Binder variants against a NifU-like protein

The target, a NifU-like protein: MDMYREALLDHYQNPRNFGELVDADVTIELENSHCGDRVVLFLKFADGFVTEASFEGEGCAIAIAAGSVLTEHIIGKPVTELKDFRLEDLMNLLKVELTVSRAKCAALSVDALQKALAEN

The starting minibinder: SERALDRRLEELIREVDRIDDPDAERLKREMKEAFRAAMEMVRRGEDKELGAALREMLAKVMAVSNKETKAQFSRILAAFVRVLYKLKRLLARQ

Here is the predicted structure of the unmutated complex.
């Protein structure tokens, strides 16, 4: 299956930033009942930057890999930059072409990020 | 470890030096100086000064007109902020 490149599989099997962030400034939980995926995104902010990020997730490999790639990408970034971050940007980072259904699972993490930034 | 974070800082400083834009030489010097100063602010617990320094660095990067150069500085700044807050967390445990 070409949709699971070696890097994507690594993010699924060894997710970065996995687990609860106890002192998070914002915690967003979203789920997609159609594919059974769930994500919890934890963020900390300081001085206009995302300083810490972690996630928990359940579901398909794409949901887990998306959370891993997303959290790895956003730490150290200014909030103003991330407000424009969209699904297309995450799909570019994942470097795989996704079906519509799998794109929805990847979108869950992006939607959680945008909700977290709106609440900041 | 703190030693590993210092090594990562020096790598980022070398990455700044490698930015190939003659119009950016002043910003390269200022960013390297700001990186070192911010690390010391963390060690001294100077949180208000640190916030001001980070906002100033971001403003200078965002003012760069060359899109490729701006992207290079932006990537390096994000990597630096990551190092900086790892150091801050490390020292908070002591």

Every structure here is predicted, and every verdict on binding is computed from those structures rather than measured.

With the starting design as the template (the best design so far), what does the binder mutation V81L do? Predicted affinity decreases sharply. Val81, on the binder's fourth helix, rests against Phe49 and Gly76 of the target, whereas the leucine variant cannot be placed reliably. Leucine is just as hydrophobic but longer, which suggests a tight space.

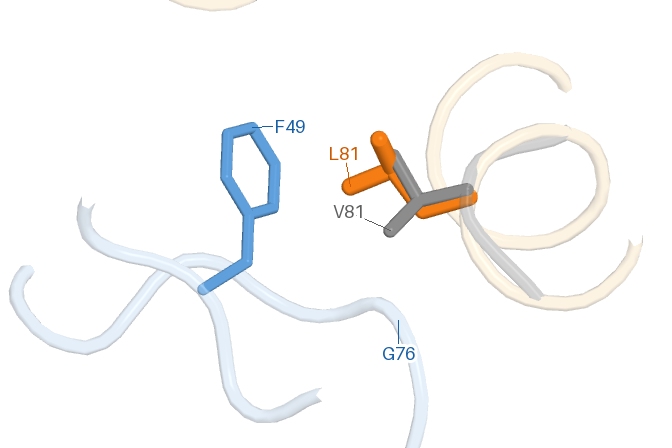
V81L overlaid on the template's pose near target Phe49 and Gly76, with the old side chain in gray, the new one in orange and target residues in blue. Only one of the repeated predictions is pictured each time, with dashes for its possible hydrogen bonds; the text follows the consensus of the predictions, so the two can differ.

How does L54S/L58G, on the third helix, fare? It ranks far lower. In the template, Leu54 grazes target Asp47 and Phe49, and Leu58 lies against Phe49 and Pro78. The variant has no dependable binding mode. Lost nonpolar surface or a helix loosened by glycine could be responsible, but this round cannot separate the mutations.

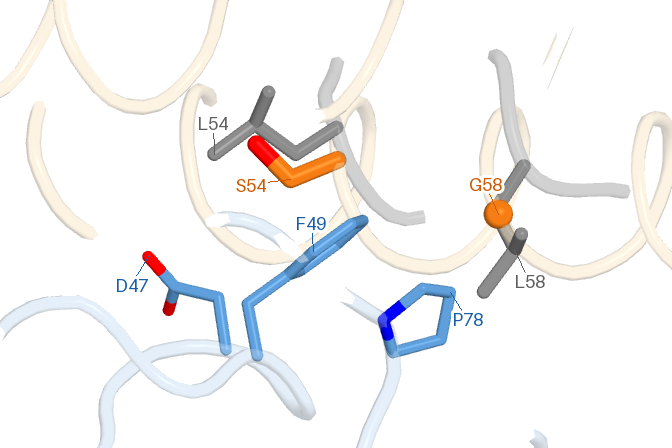
L54S/L58G beside target Asp47, Phe49 and Pro78.

What follows from L58M/Y85Q? The calculation strongly disfavors the pair and gives no trustworthy complex. Methionine could plausibly cover target Phe49 and Pro78 as leucine does. Tyr85, on the binder's fourth helix, leans on target Ala46 and Thr51 and hydrogen-bonds to Asp47. Glutamine has no ring to offer, making it the likelier, though unproven, cause.

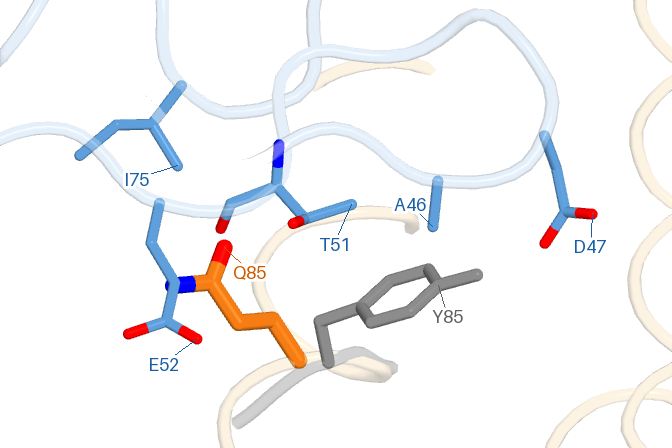
Y85Q overlaid on the template's pose, with target Ala46, Asp47, Thr51, Glu52 and Ile75.

Where does G51E/R89P rank? Far lower than the template, with its position on the target unresolved. Gly51, on the third helix, brushes target Asp47, which might repel a glutamate. Arg89, on the fourth, lies along target Glu52 in a salt bridge, and proline both removes the charge and tends to disrupt helices. Either mutation could account for the loss.

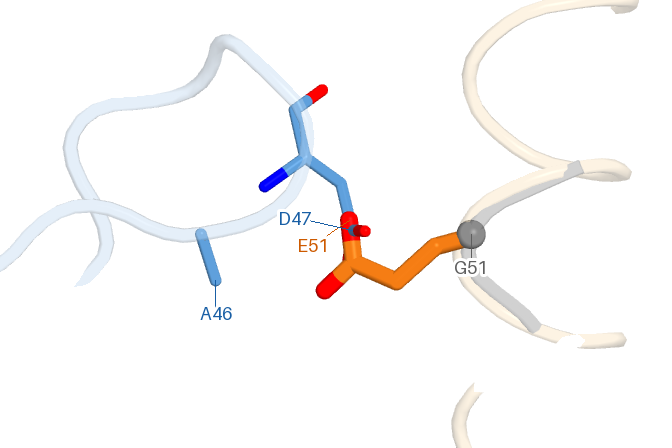
G51E overlaid on the template's pose near target Ala46 and Asp47.

What is the effect of Y85V/R89L? It is predicted to be highly deleterious, and no reliable complex emerges. Valine cannot supply the tyrosine's hydrogen bond to target Asp47, nor leucine the arginine's salt bridge to Glu52. Purely nonpolar side chains seem a poor match for these acidic partners.

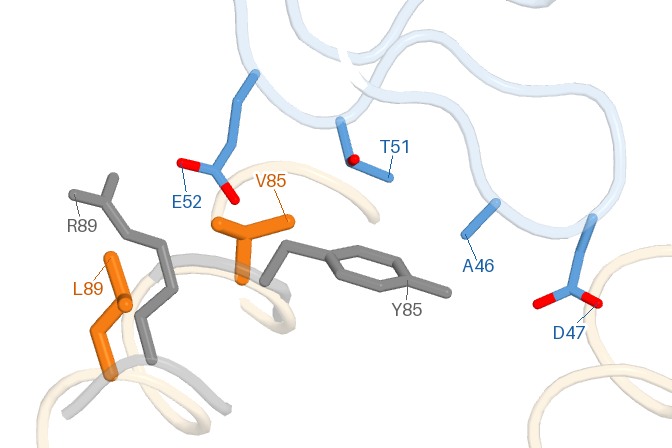
Y85V/R89L with target Ala46, Asp47, Thr51 and Glu52.

And Y85T alone? Predicted affinity decreases steeply, and the binder's placement becomes uncertain. Threonine keeps a hydroxyl but is probably too short to reach target Asp47 or cover Ala46 and Thr51. This round shows that replacing binder Tyr85 can by itself cause a large predicted loss.

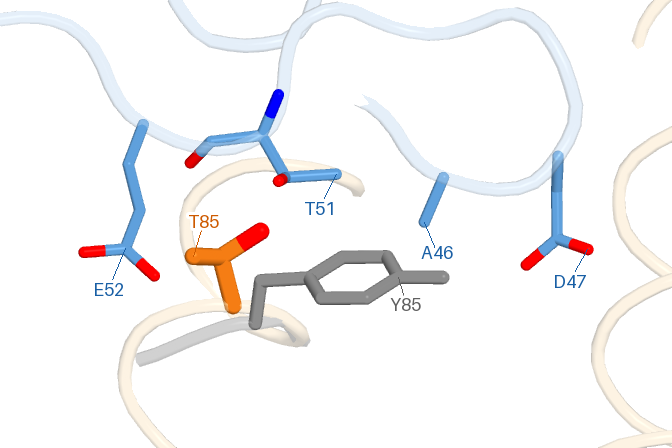
Y85T overlaid on the template's pose, with target Ala46, Asp47, Thr51 and Glu52.

How does L58A compare? It is predicted to be neutral, so the template stays. Alanine still meets target Phe49 and Pro78. Elsewhere, binder Leu54 settles against target Phe49, binder Met62 against target Glu81, and binder Ser74 hydrogen-bonds to target Lys77. These gains may offset the smaller side chain, and a full leucine appears dispensable at position 58.

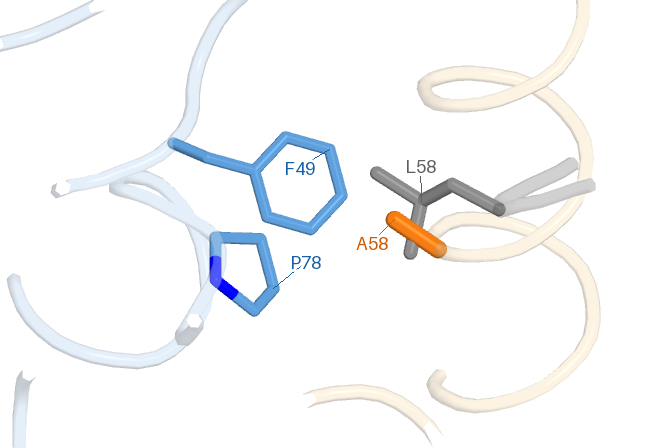
L58A next to target Phe49 and Pro78.

What does the calculation make of V81W? It strongly disfavors the mutation. Where valine nestles against target Phe49 and Gly76, tryptophan yields no convincing arrangement. Both larger residues tried here fare badly, supporting the inference that room is limited.

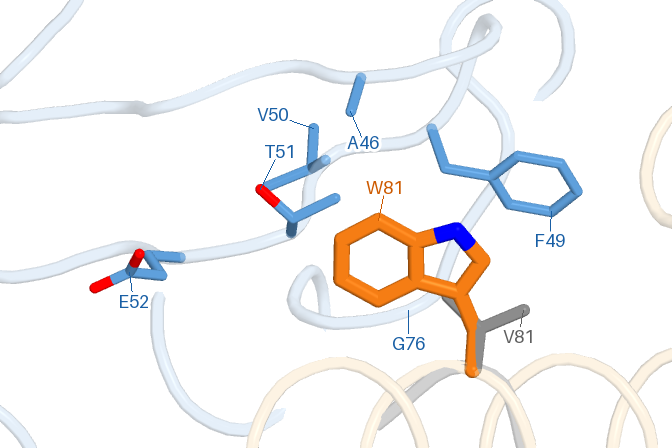
V81W overlaid on the template's pose, with target residues including Phe49, Val50 and Gly76.

Which way does R82K/Y85R move the design? It ranks much lower and has no well-defined position on the target. Arg82, on the fourth helix, rests on target Ile75 and hydrogen-bonds to the backbone of Glu72 and Ile75. Lysine keeps its charge with less capacity for hydrogen bonding. Arginine at 85 might pair with target Asp47, but gives up the aromatic ring over Ala46 and Thr51. Given Y85T, losing tyrosine is a plausible cause.

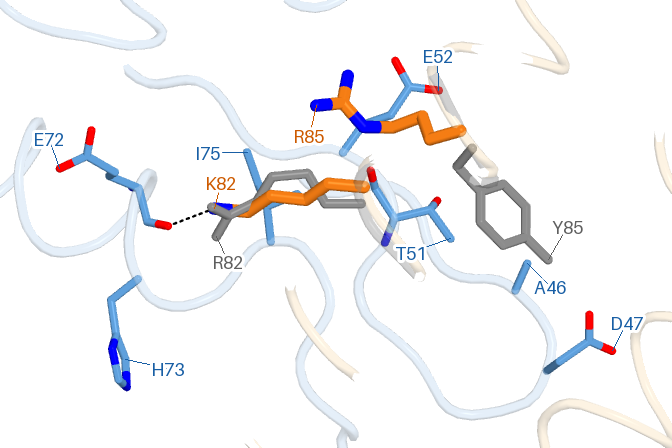
R82K/Y85R with target residues including Ala46, Asp47, Thr51, Glu72 and Ile75.

What happens with L50M, on the third helix? Predicted affinity increases, and this variant becomes the template. Leu50 has no lasting contact with the target, while methionine just reaches target Asp47, and binder Leu54 now sits against target Phe49. So faint a touch hardly explains the gain, which may come from the better seating of Leu54.

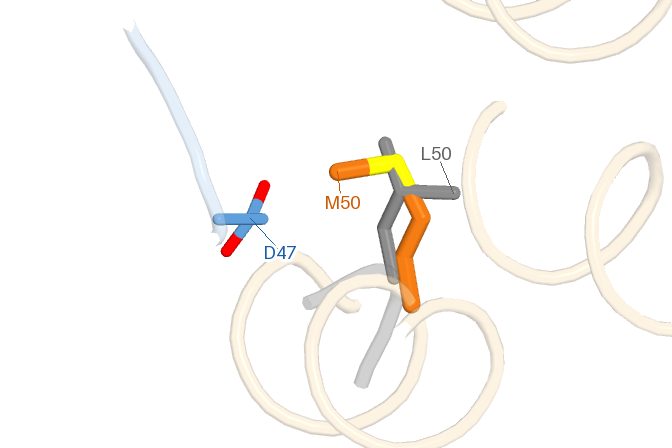
L50M near target Asp47.

How does R89D fare on this template? It is predicted to be strongly deleterious. Arginine's packing and salt bridge with target Glu52 disappear, and aspartate makes no persistent contact in their place. A short, negative side chain is presumably ill suited to facing a glutamate.

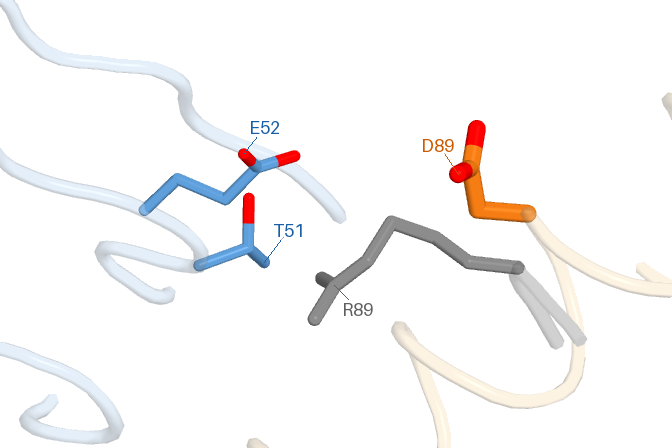
R89D with target Thr51 and Glu52.

What comes of L54I/A78S? The pair ranks far lower. Isoleucine retains the leucine's contact with target Phe49 and adds Asp47. Ala78, on the fourth helix, lies against target Gly76, and serine instead hydrogen-bonds to that residue's backbone. These contacts do not explain the drop, and neither mutation is tested alone.

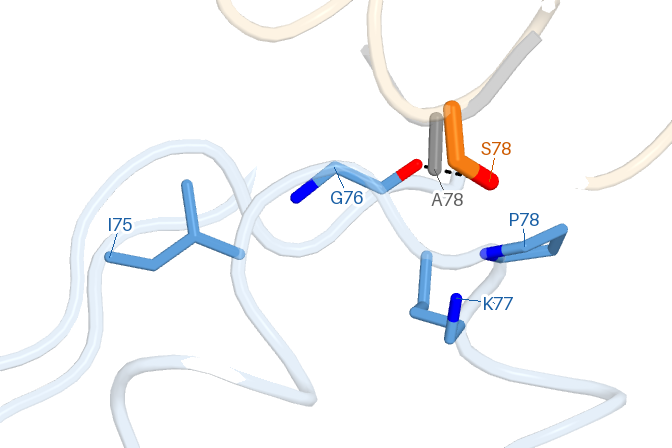
A78S with target Ile75, Gly76, Lys77 and Pro78.

What about A78R? Predicted affinity decreases greatly, and the complex can no longer be modelled with confidence. Alanine fits close to the target loop at Gly76, where a long, charged arginine probably finds no room and may also be repelled by target Lys77.

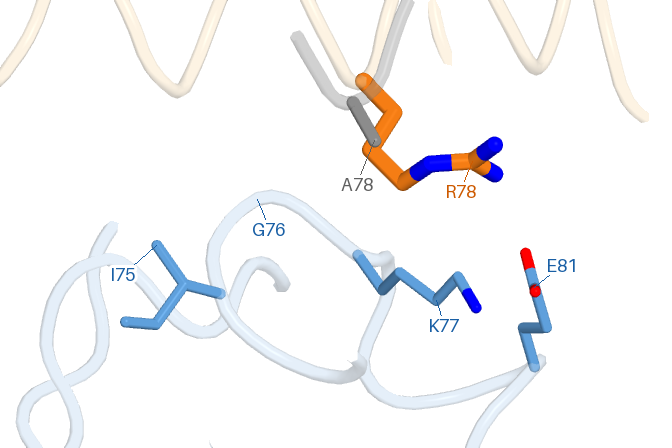
A78R with target Ile75, Gly76, Lys77 and Glu81.

How is R75D/R82K, on the fourth helix, judged? It is favored by the calculation, and both mutations join L50M in the template. Binder Arg75 has no stable partner on the target, whereas aspartate forms a salt bridge with target Lys77. Lys82 keeps the arginine's packing against target Ile75 but loses its backbone hydrogen bond. The new charge pair is the likelier source of the gain, although no variant isolates it. That lysine is accepted here also points toward Y85R as the trouble in R82K/Y85R.

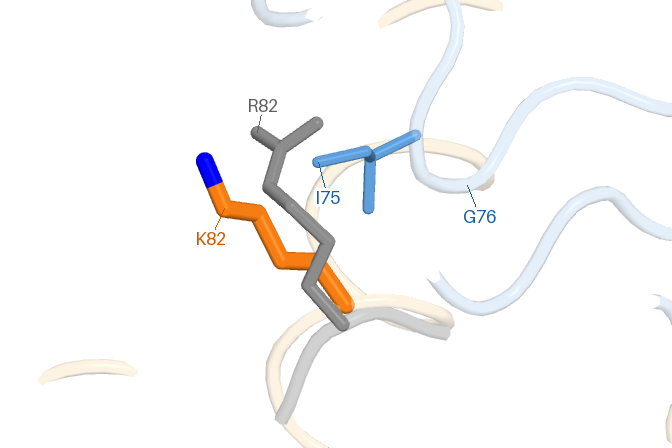
R82K beside target Ile75 and Gly76.

What does R55N do on the third helix? It ranks higher and is carried into the template. Arginine's salt bridge with target Asp47 gives way to a hydrogen bond from asparagine to the backbone of the same residue. The shorter, neutral side chain may fit this loop better and lose less freedom of movement on binding.

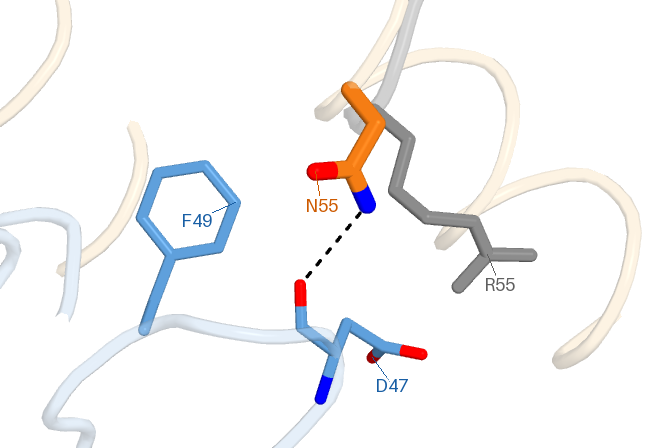
R55N with target Asp47 and Phe49.

Where does V16L, on the first helix, leave the design? It ranks about level, and the template is kept. Neither valine nor leucine makes sustained contact with the target, consistent with a conservative mutation away from the interface.

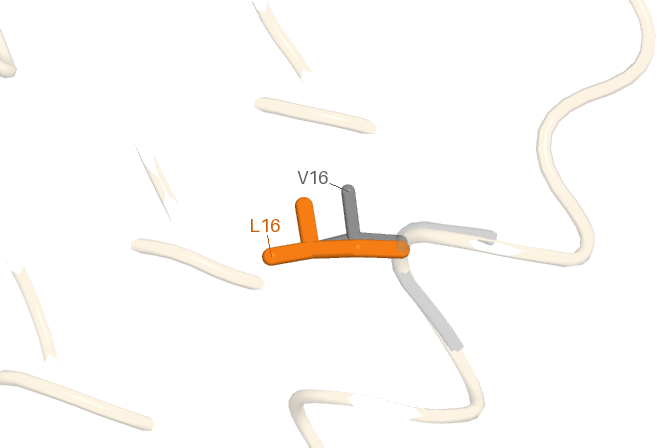
V16L, with no target residue near enough to draw.

The best design overall carries L50M/R55N/R75D/R82K and ranks far higher than the start: SERALDRRLEELIREVDRIDDPDAERLKREMKEAFRAAMEMVRRGEDKEMGAALNEMLAKVMAVSNKETKAQFSDILAAFVKVLYKLKRLLARQ

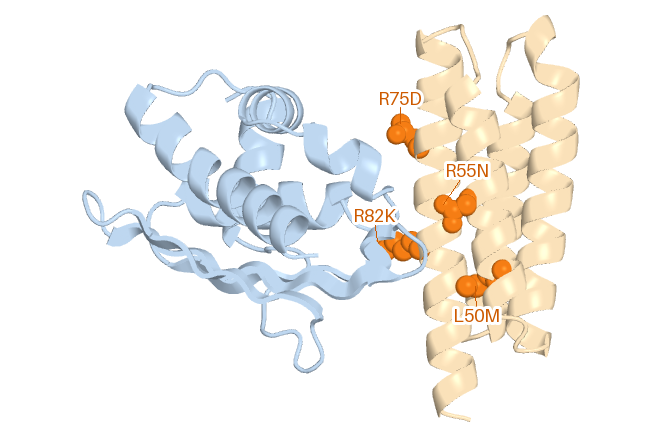
The final complex, with the target in pale blue, the binder in pale orange and side chains that differ from the start as orange spheres.

Against this target, the predictions favor a binder whose third and fourth helices cover target Phe49 and the loop from Ile75 to Pro78. On the binder, they prefer compact, nonpolar Ala78 and Val81, flanked by Leu54 and by leucine or alanine at 58. They also favor binder Tyr85, whose ring and hydroxyl suit target Ala46, Thr51 and Asp47, and a long, positive Arg89 facing target Glu52.

Around that core, the calculation favors methionine at binder position 50, asparagine at 55 for the backbone of target Asp47, and aspartate at 75 opposite target Lys77, tested only together with lysine at 82. It argues against larger side chains at 78 or 81, replacing Tyr85, and a negative charge at 89. The pairs L54S/L58G, G51E/R89P and L54I/A78S are also disfavored, though each mutation's share remains unknown.